A tyrosine on a loop near the end of the target chain is the landmark of this site, an aromatic ring in a neighbourhood of lysines, glutamates and small hydrophobic side chains. The target is a stretch of vitellogenin-6 (vit-6), a yolk protein of Caenorhabditis elegans, and the binder is a nanobody.

Target sequence: ANCVVKSTKINTFDQVAYRNQFTPCYSVLAKDCGSEKSEPRFVVLMKKINEKKEWKNVKVVYGENEIEMYKTEEGLICRVNGEEIEYQPESEIEKKQYNIIWLNKNTLKFDSDDVTVQFDGVNARIHLSALYRNQQCGLCGHYDNEKETEFYDAENQENTIPKFAKSYLYKDSKCN

Starting nanobody: AVQLQASGGGFVQPGGSLRLSCAASGFTFDDYAMGWFRQAPGKEREFVSAIRKSGKFTYYAKSVQGRFTISRDNSKNTVYLQMNSLRAEDTATYYCAASKWNPMRDYEIYAYWGQGTQVTVSS

A model of the two together, with the target as the first chain:
């Protein structure tokens, strides 16, 4: 199943479309909610970083790894655990738990057995394995084949779309 | 009131060791990830290490990997940073911080900050 995240529209894993606007604070797009909730195996986050160009920053927390992808005037940047990696047409990263692949100069893919995130600096496509049916939460919905519960918030309560979206917002100094 | 009290800093020769402690009060410690950041004069605050609320996952800056170890004791509301093989480049004020979110290298997601403790590595 795929979730498609555009600047003002999200199409969830269960094919429910709604409008959303990103802020300078991270929002949870998709998160492992099926394991012990305090220890998700992955968290996929997005924030806006440029008002005029609709540029975004995507962060993937995967185990003890943090992968950051974002657009700049010089192109798309990837950092792994704080270290910038260079554009490579072929991946040479030894496969342990995930792979990072440049699909082209302007598109990156984080690939693992659990979650795949494709990102071009503005829009993201997230794929989850079938193992996360009923075990996922975030702005991409719950992946439960139930459109009526798609907007249950991070505390699993039915809400309006704005309140649902706010429940997945990471607080920091820019979004207080 | 929330307090994060960092301690354990001091002067040490290159190759030496220090153990920093950060005692927390005023919030439910078990619900927060904890991080250590540092700032040298004239430089930006930089990420050092972080630990999830359960203690099962730890995170390190490349410059300290293998030399520093973060740990926490939830029964004492305290996070620790064991710093071994210290170098002149480790000289900085070390700050502990708390976040309700999964730890990230971005200092902006940490809601609570300690006053810091000075670490000076010099011959």
């Amino acid at each position: 199943a795929n979730c498609v995240v555009k600047s003002t529209k999200i199409n969830t894993f269960d094919q429910v479309a709604y409008r959303n606007q990103f802020t300078p604070c991270y929002s949870v797009l998709a998160k492992d909610c099926g394991s012990e909730k305090s220890e998700p195996r992955f968290v996929v986050l997005m924030k806006k970083i440029n008002e005029k160009k609709e540029w975004k920053n995507v962060k993937v927390v995967y185990g003890e790894n943090e992968i950051e992808m974002y657009k700049t005037e010089e192109g798309l940047i990837c950092r792994v655990n704080g270290e910038e990696i260079e554009y490579q047409p072929e991946s040479e990263i030894e496969k342990k738990q995930y792979n990072i692949i440049w699909l082209n100069k302007n598109t990156l893919k984080f690939d693992s057995d659990d979650v795949t995130v494709q990102f071009d600096g503005v829009n993201a496509r997230i794929h989850l394995s079938a193992l996360y049916r009923n075990q996922q939460c975030g702005l991409c919905g719950h992946y439960d084949n139930e459109k009526e519960t798609e907007f249950y918030d991070a505390e699993n309560q039915e809400n309006t779309i704005p309140k649902f979206a706010k429940s997945y917002l990471y607080k920091d100094s820019k979004c207080n | 009131a929330v307090q994060l009290q960092a301690s354990g800093g001091g002067f040490v020769q290159p190759g030496g060791s220090l153990r920093l402690s950060c005692a927390a009060s005023g919030f439910t410690f078990d619900d927060y990830a904890m991080g250590w950041f540092r700032q040298a004069p004239g430089k930006e605050r930089e990420f050092v290490s972080a630990i999830r609320k359960s203690g099962k996952f730890t995170y390190y800056a490349k410059s300290v990997q293998g030399r520093f170890t973060i740990s926490r004791d939830n029964s004492k509301n305290t996070v620790y940073l064991q710093m071994n093989s210290l170098r002149a480049e480790d000289t900085a004020t070390y700050y502990c911080a708390a976040s309700k979110w999964n730890p990230m290298r971005d200092y902006e997601i940490y809601a609570y900050w300690g006053q810091g403790t000075q670490v000076t590595v010099s011959s």

All structures and outcomes here come from computation, and none from experiment. Residues are numbered sequentially along each chain, not by an antibody scheme.

At the start, the nanobody's CDR2 lies against the target loops that carry Glu39 and Glu64. Its CDR3 reaches the landmark, target Tyr170, along with the strands that carry Leu45, Lys59 and Glu66.

## Candidate 1: Lys53Gln

Lys53Gln, in CDR2, is predicted to impair binding. Like the lysine, the glutamine rests against target Ser38, and its backbone adds a hydrogen bond to Glu39. Next door, however, binder Arg52 gives up its hydrogen bonds to the backbone of target Pro40 and Gly63 and turns to Ser38. That shift may cost more than the new contacts return. The starting design remains the running best.

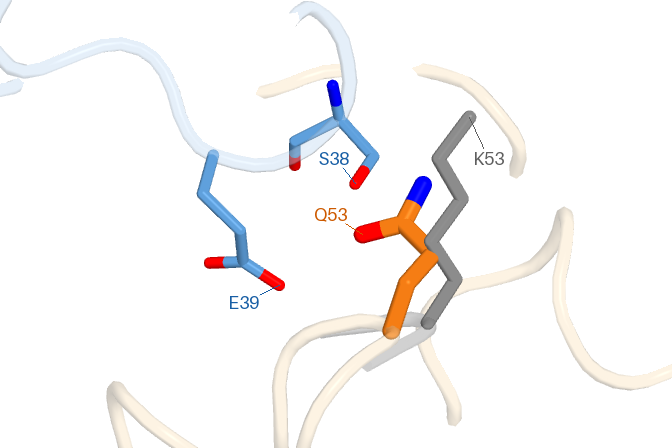
Lys53Gln beside target Ser38 and Glu39, with the old side chain in gray, the new one in orange and target residues in blue. Only one of the repeated predictions is pictured each time, with dashes for its possible hydrogen bonds; only those that persist from model to model count as bonds in the text.

## Candidate 2: Trp101Ser + Pro103His

Trp101Ser + Pro103His, both in CDR3, ranks far lower and is dropped. Trp101 lies against target Leu169 and Tyr170 in the running best, while Pro103 has no consistent partner. With both replaced, the nanobody cannot be placed reliably on the target. Losing a broad aromatic surface could explain this, as could losing the proline's restraint on the loop, and the pair does not separate the two.

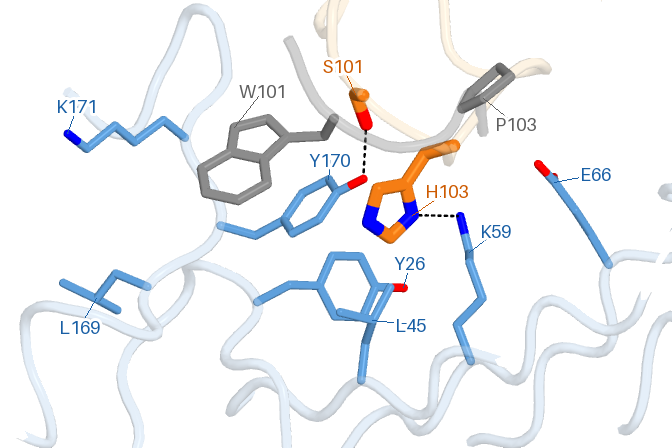
Trp101Ser + Pro103His, with target residues including Leu45, Lys59, Leu169 and Tyr170.

## Candidate 3: Pro103His + Arg105His

Pro103His + Arg105His brings a large predicted loss. Arg105, in CDR3, normally holds target Glu66 through a salt bridge and a backbone hydrogen bond, and also bonds to the backbone of Asn81. Histidine is shorter and mostly uncharged, and the mutant has no dependable modelled position. Since Pro103His is shared with the previous candidate, it could account for either result. The starting design stays.

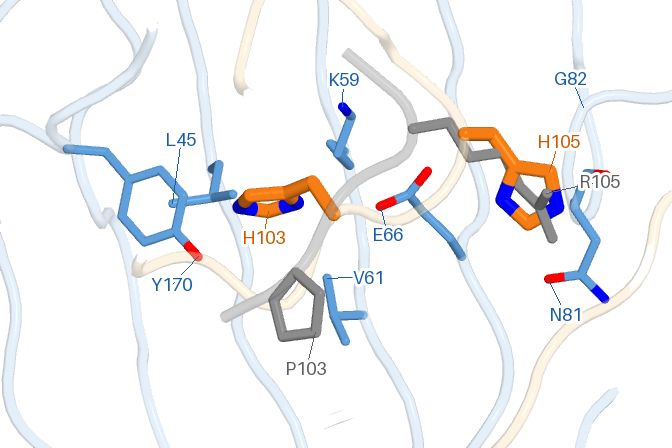
Pro103His + Arg105His, with target residues including Lys59, Glu66 and Asn81.

## Candidate 4: Ala111Gln

Ala111Gln, late in CDR3, ranks slightly higher and becomes the running best. Neither side chain keeps steady contact with the target at this stage, so the effect is probably indirect. Elsewhere in the loop, Asn102 gains a hydrogen bond to target Tyr170, and Pro103 settles against target Leu45 and Lys59. Some contacts lapse in exchange, including that of binder Met104 with target Tyr26.

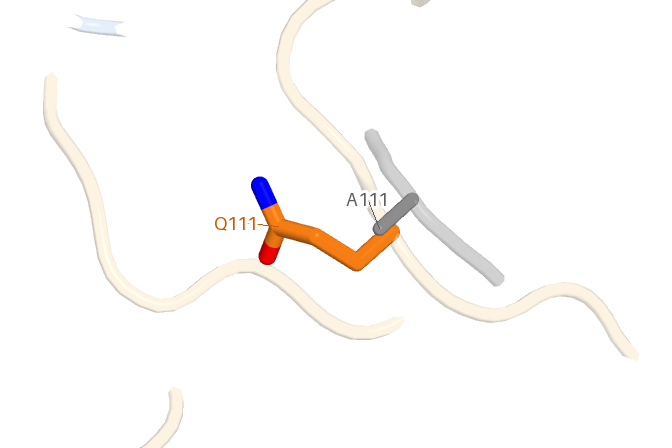
Ala111Gln, with no target residue near enough to be drawn.

## Candidate 5: Asp106Met

Asp106Met is predicted to bind far worse and is not kept. The CDR3 aspartate forms a salt bridge with Lys59 on a target strand. Methionine offers that lysine neither a countercharge nor a good hydrogen-bond partner, which may be why no trustworthy arrangement of the complex emerges.

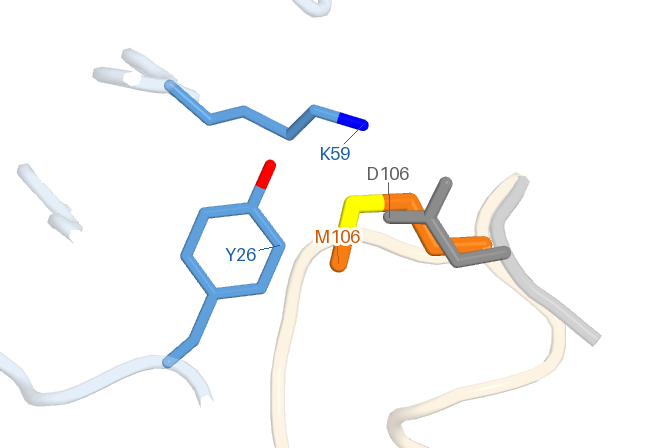
Asp106Met beside target Tyr26 and Lys59.

## Candidate 6: Asp106Gln

Asp106Gln, at the same position, ranks lower than the running best. Glutamine still reaches target Lys59, but with a neutral hydrogen bond in place of the salt bridge. New CDR3 contacts with target Lys171, Asp172 and Lys174 do not make up the difference. The order of aspartate, then glutamine, then methionine suggests that polarity helps here and a negative charge helps more. Asp106 stays.

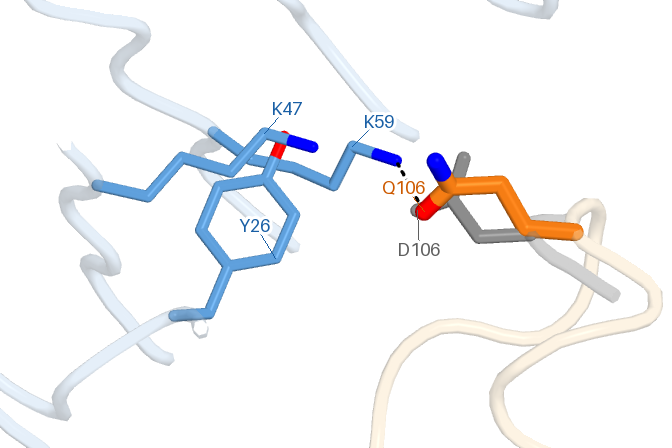
Asp106Gln with target Tyr26, Lys47 and Lys59.

## Candidate 7: Asn102Met

Asn102Met, in CDR3, is predicted to improve binding. Asparagine touches target Val43 and hydrogen-bonds to Tyr170. Methionine spreads across target Pro40, Val43 and Val61, while its backbone supplies a hydrogen bond to Tyr170. A longer, nonpolar side chain seems to suit this hydrophobic patch, particularly as the main chain can provide the polar link. The mutation joins Ala111Gln in the running best.

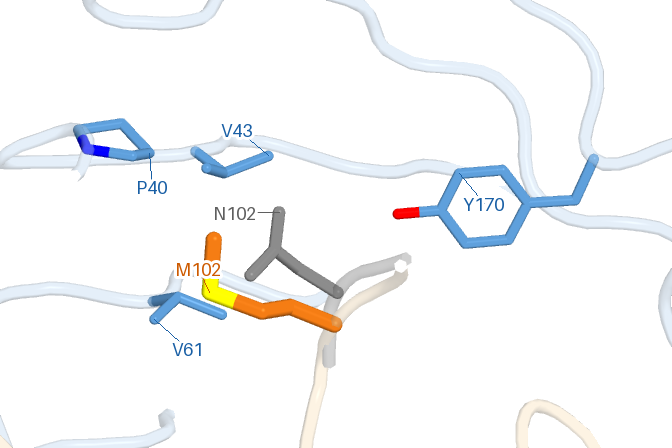
Asn102Met with target Pro40, Val43, Val61 and Tyr170.

## Candidate 8: Ser54Arg

Ser54Arg, in CDR2, leaves the ranking essentially unchanged. Serine bonds to target Glu39 through both side chain and backbone. Arginine keeps the backbone bond and reaches the main chain of target Glu36 and Lys37. Meanwhile CDR3 gains contacts around target Lys174, but binder Met102 leaves target Pro40. The gains and losses appear to cancel, and Ser54 is retained.

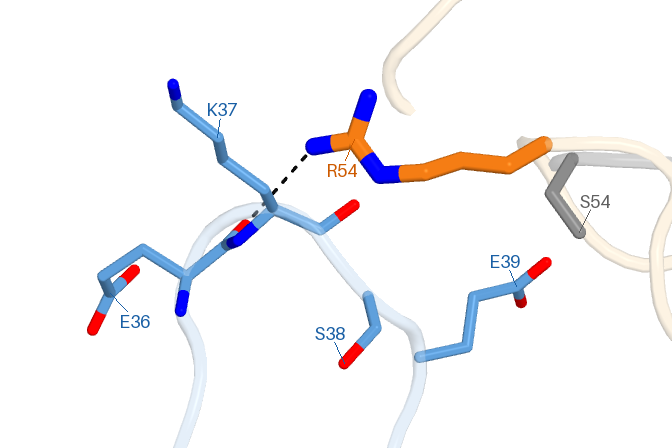
Ser54Arg alongside target Glu36, Lys37, Ser38 and Glu39.

## Candidate 9: Arg52Asp

Arg52Asp is predicted to impair binding severely. This CDR2 arginine makes a salt bridge with target Glu39 and a hydrogen bond to the backbone of Pro40. With aspartate, the nanobody finds no convincing placement. A likely reason is that the short acidic side chain can replace neither interaction and brings negative charge toward an already acidic loop. The running best keeps Arg52.

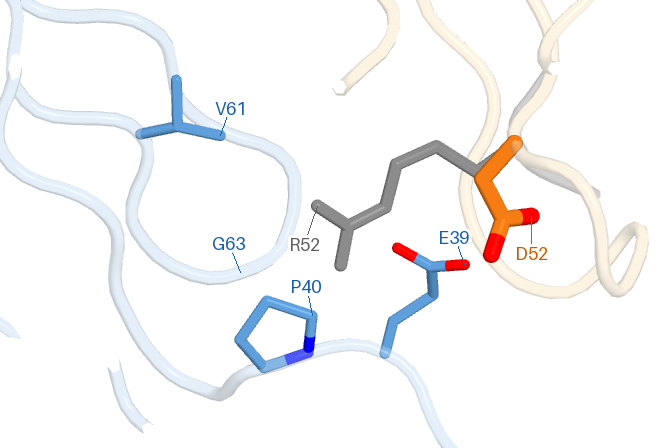
Arg52Asp with target Glu39, Pro40, Val61 and Gly63.

## Candidate 10: Phe57His

Phe57His, also in CDR2, ranks far lower and is set aside. Phenylalanine spans two target loops, touching Glu39 on one and Gly63 and Glu64 on the other, whereas histidine touches only Glu64. Binder Thr58 also loses a hydrogen bond to target Glu64, and binder Arg105 its salt bridge to target Glu66, although salt bridges appear elsewhere. The smaller, more polar ring may seat the nanobody less well along this edge.

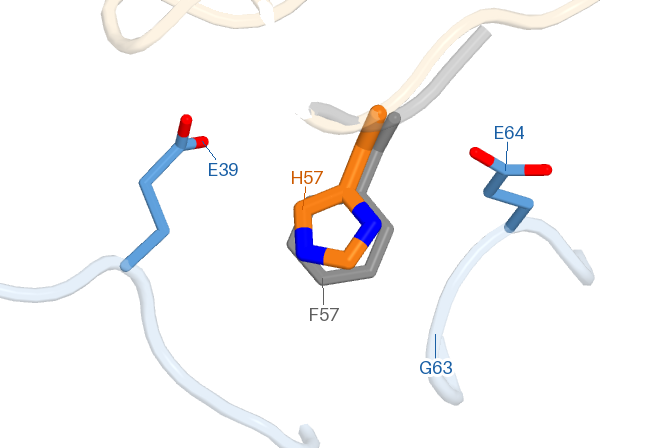
Phe57His with target Glu39, Gly63 and Glu64.

## Candidate 11: Phe57Tyr

Phe57Tyr gives a predicted gain and is carried forward. Tyrosine stays against target Gly63 and Glu64, but the contact with Glu39 drops out, as does a salt bridge from binder Glu108 to target Lys47. No new contact appears, so the contacts do not explain the gain. Taken with the histidine result, it suggests that the position prefers a six-membered aromatic ring and has room for a hydroxyl.

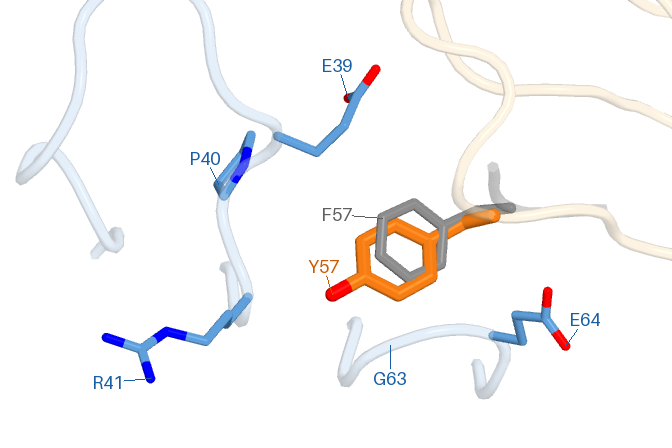
Phe57Tyr with target Glu39, Pro40, Arg41, Gly63 and Glu64.

## Candidate 12: Pro103Asn

With Pro103Asn, the nanobody is predicted to bind worse. The CDR3 proline now sits against target Lys59 and Glu66, while asparagine lies against Leu45 and Tyr170 instead. The change extends to CDR2, where Arg52, Lys53 and Ser54 each lose an interaction with target Glu39. Proline may hold CDR3 in a shape that lets both loops engage together, and it stays in the running best.

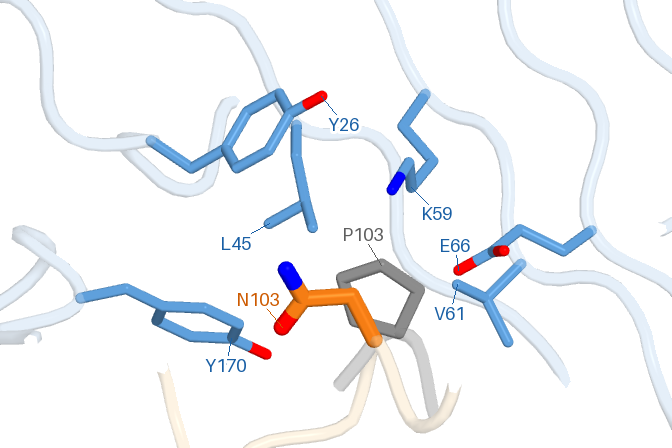
Pro103Asn among target residues including Leu45, Lys59, Glu66 and Tyr170.

## Candidate 13: Ile109Glu

Ile109Glu, in CDR3, probably ranks lower, though the result is uncertain. Isoleucine leans on target Tyr170. Glutamate trades that contact for a salt bridge with target Lys59, which also brings it near the like charge of Glu66, and CDR2 loses bonds to target Glu39. Repulsion and lost packing plausibly outweigh the new ion pair. Ile109 is kept.

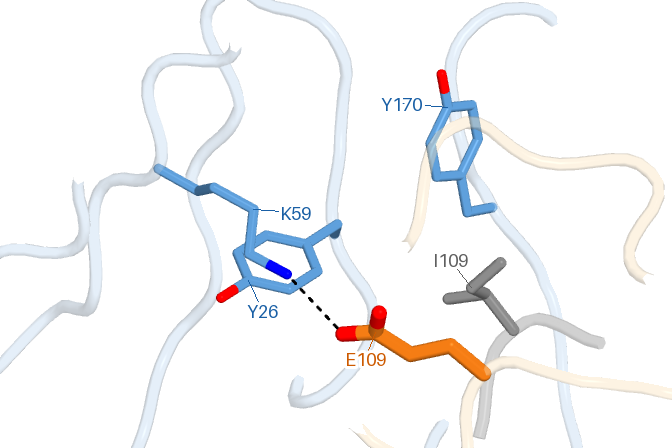
Ile109Glu with target Tyr26, Lys59 and Tyr170.

## Candidate 14: Met102Trp

Met102Trp is predicted to bind better and becomes the running best. Tryptophan preserves methionine's contacts with target Val43 and Val61 and the backbone hydrogen bond to Tyr170, and it also covers Lys31 and Pro40. Binder Glu108 regains its salt bridge to target Lys47, while CDR2 sheds some contacts with target Glu39 and Pro40. The progression from asparagine through methionine to tryptophan suggests that this patch rewards a larger nonpolar surface.

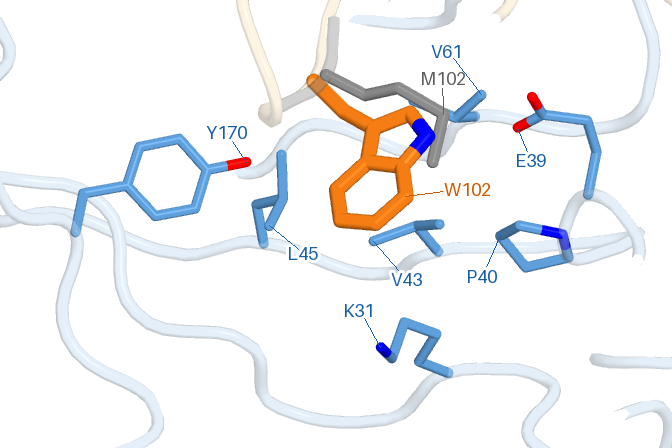
Met102Trp among target residues including Lys31, Pro40, Val43, Val61 and Tyr170.

## The resulting nanobody

The best design overall is candidate 14, which carries Phe57Tyr + Asn102Trp + Ala111Gln relative to the start. It ranks far higher than the starting nanobody, and its interface is modelled with confidence.

Final sequence: AVQLQASGGGFVQPGGSLRLSCAASGFTFDDYAMGWFRQAPGKEREFVSAIRKSGKYTYYAKSVQGRFTISRDNSKNTVYLQMNSLRAEDTATYYCAASKWWPMRDYEIYQYWGQGTQVTVSS

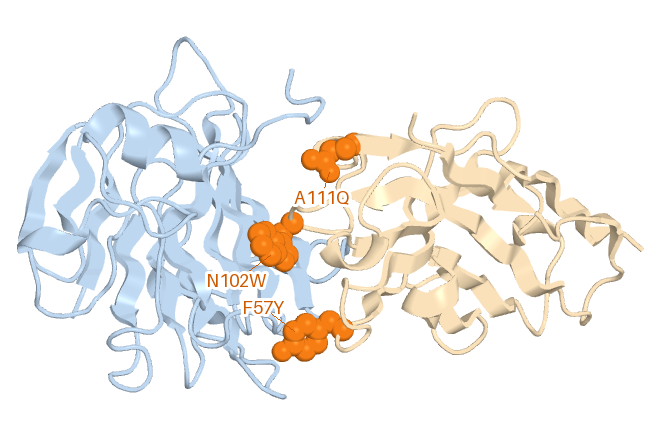
The whole final complex, with the target in pale blue, the nanobody in pale orange and its changed side chains Tyr57, Trp102 and Gln111 as orange spheres.

## What the predictions favor

In CDR3, the predictions favor a large hydrophobic side chain at position 102, with tryptophan the best of those tried, over target Pro40, Val43 and Val61. They also favor proline at 103, an acid at 106 to pair with target Lys59 and, less certainly, a nonpolar residue at 109 against target Tyr170. Glutamine at 111 offers a slight edge. Binder Trp101 and Arg105 engage target Tyr170 and Glu66, respectively, and seem worth keeping, although neither is tested alone.

In CDR2, the preference is for arginine at 52 facing target Glu39, lysine over glutamine at 53, and tyrosine at 57 against target Gly63 and Glu64. Position 54 accepts serine or arginine about equally.

The changes to avoid, by these predictions, are reversing the charge at binder position 52, neutralizing 106, shrinking the ring at 57 to histidine, replacing the proline at 103 and probably adding an acid at 109. On a surface of such mixed charge, a new salt bridge or hydrogen bond has to be weighed against the charges beside it and the contacts it displaces.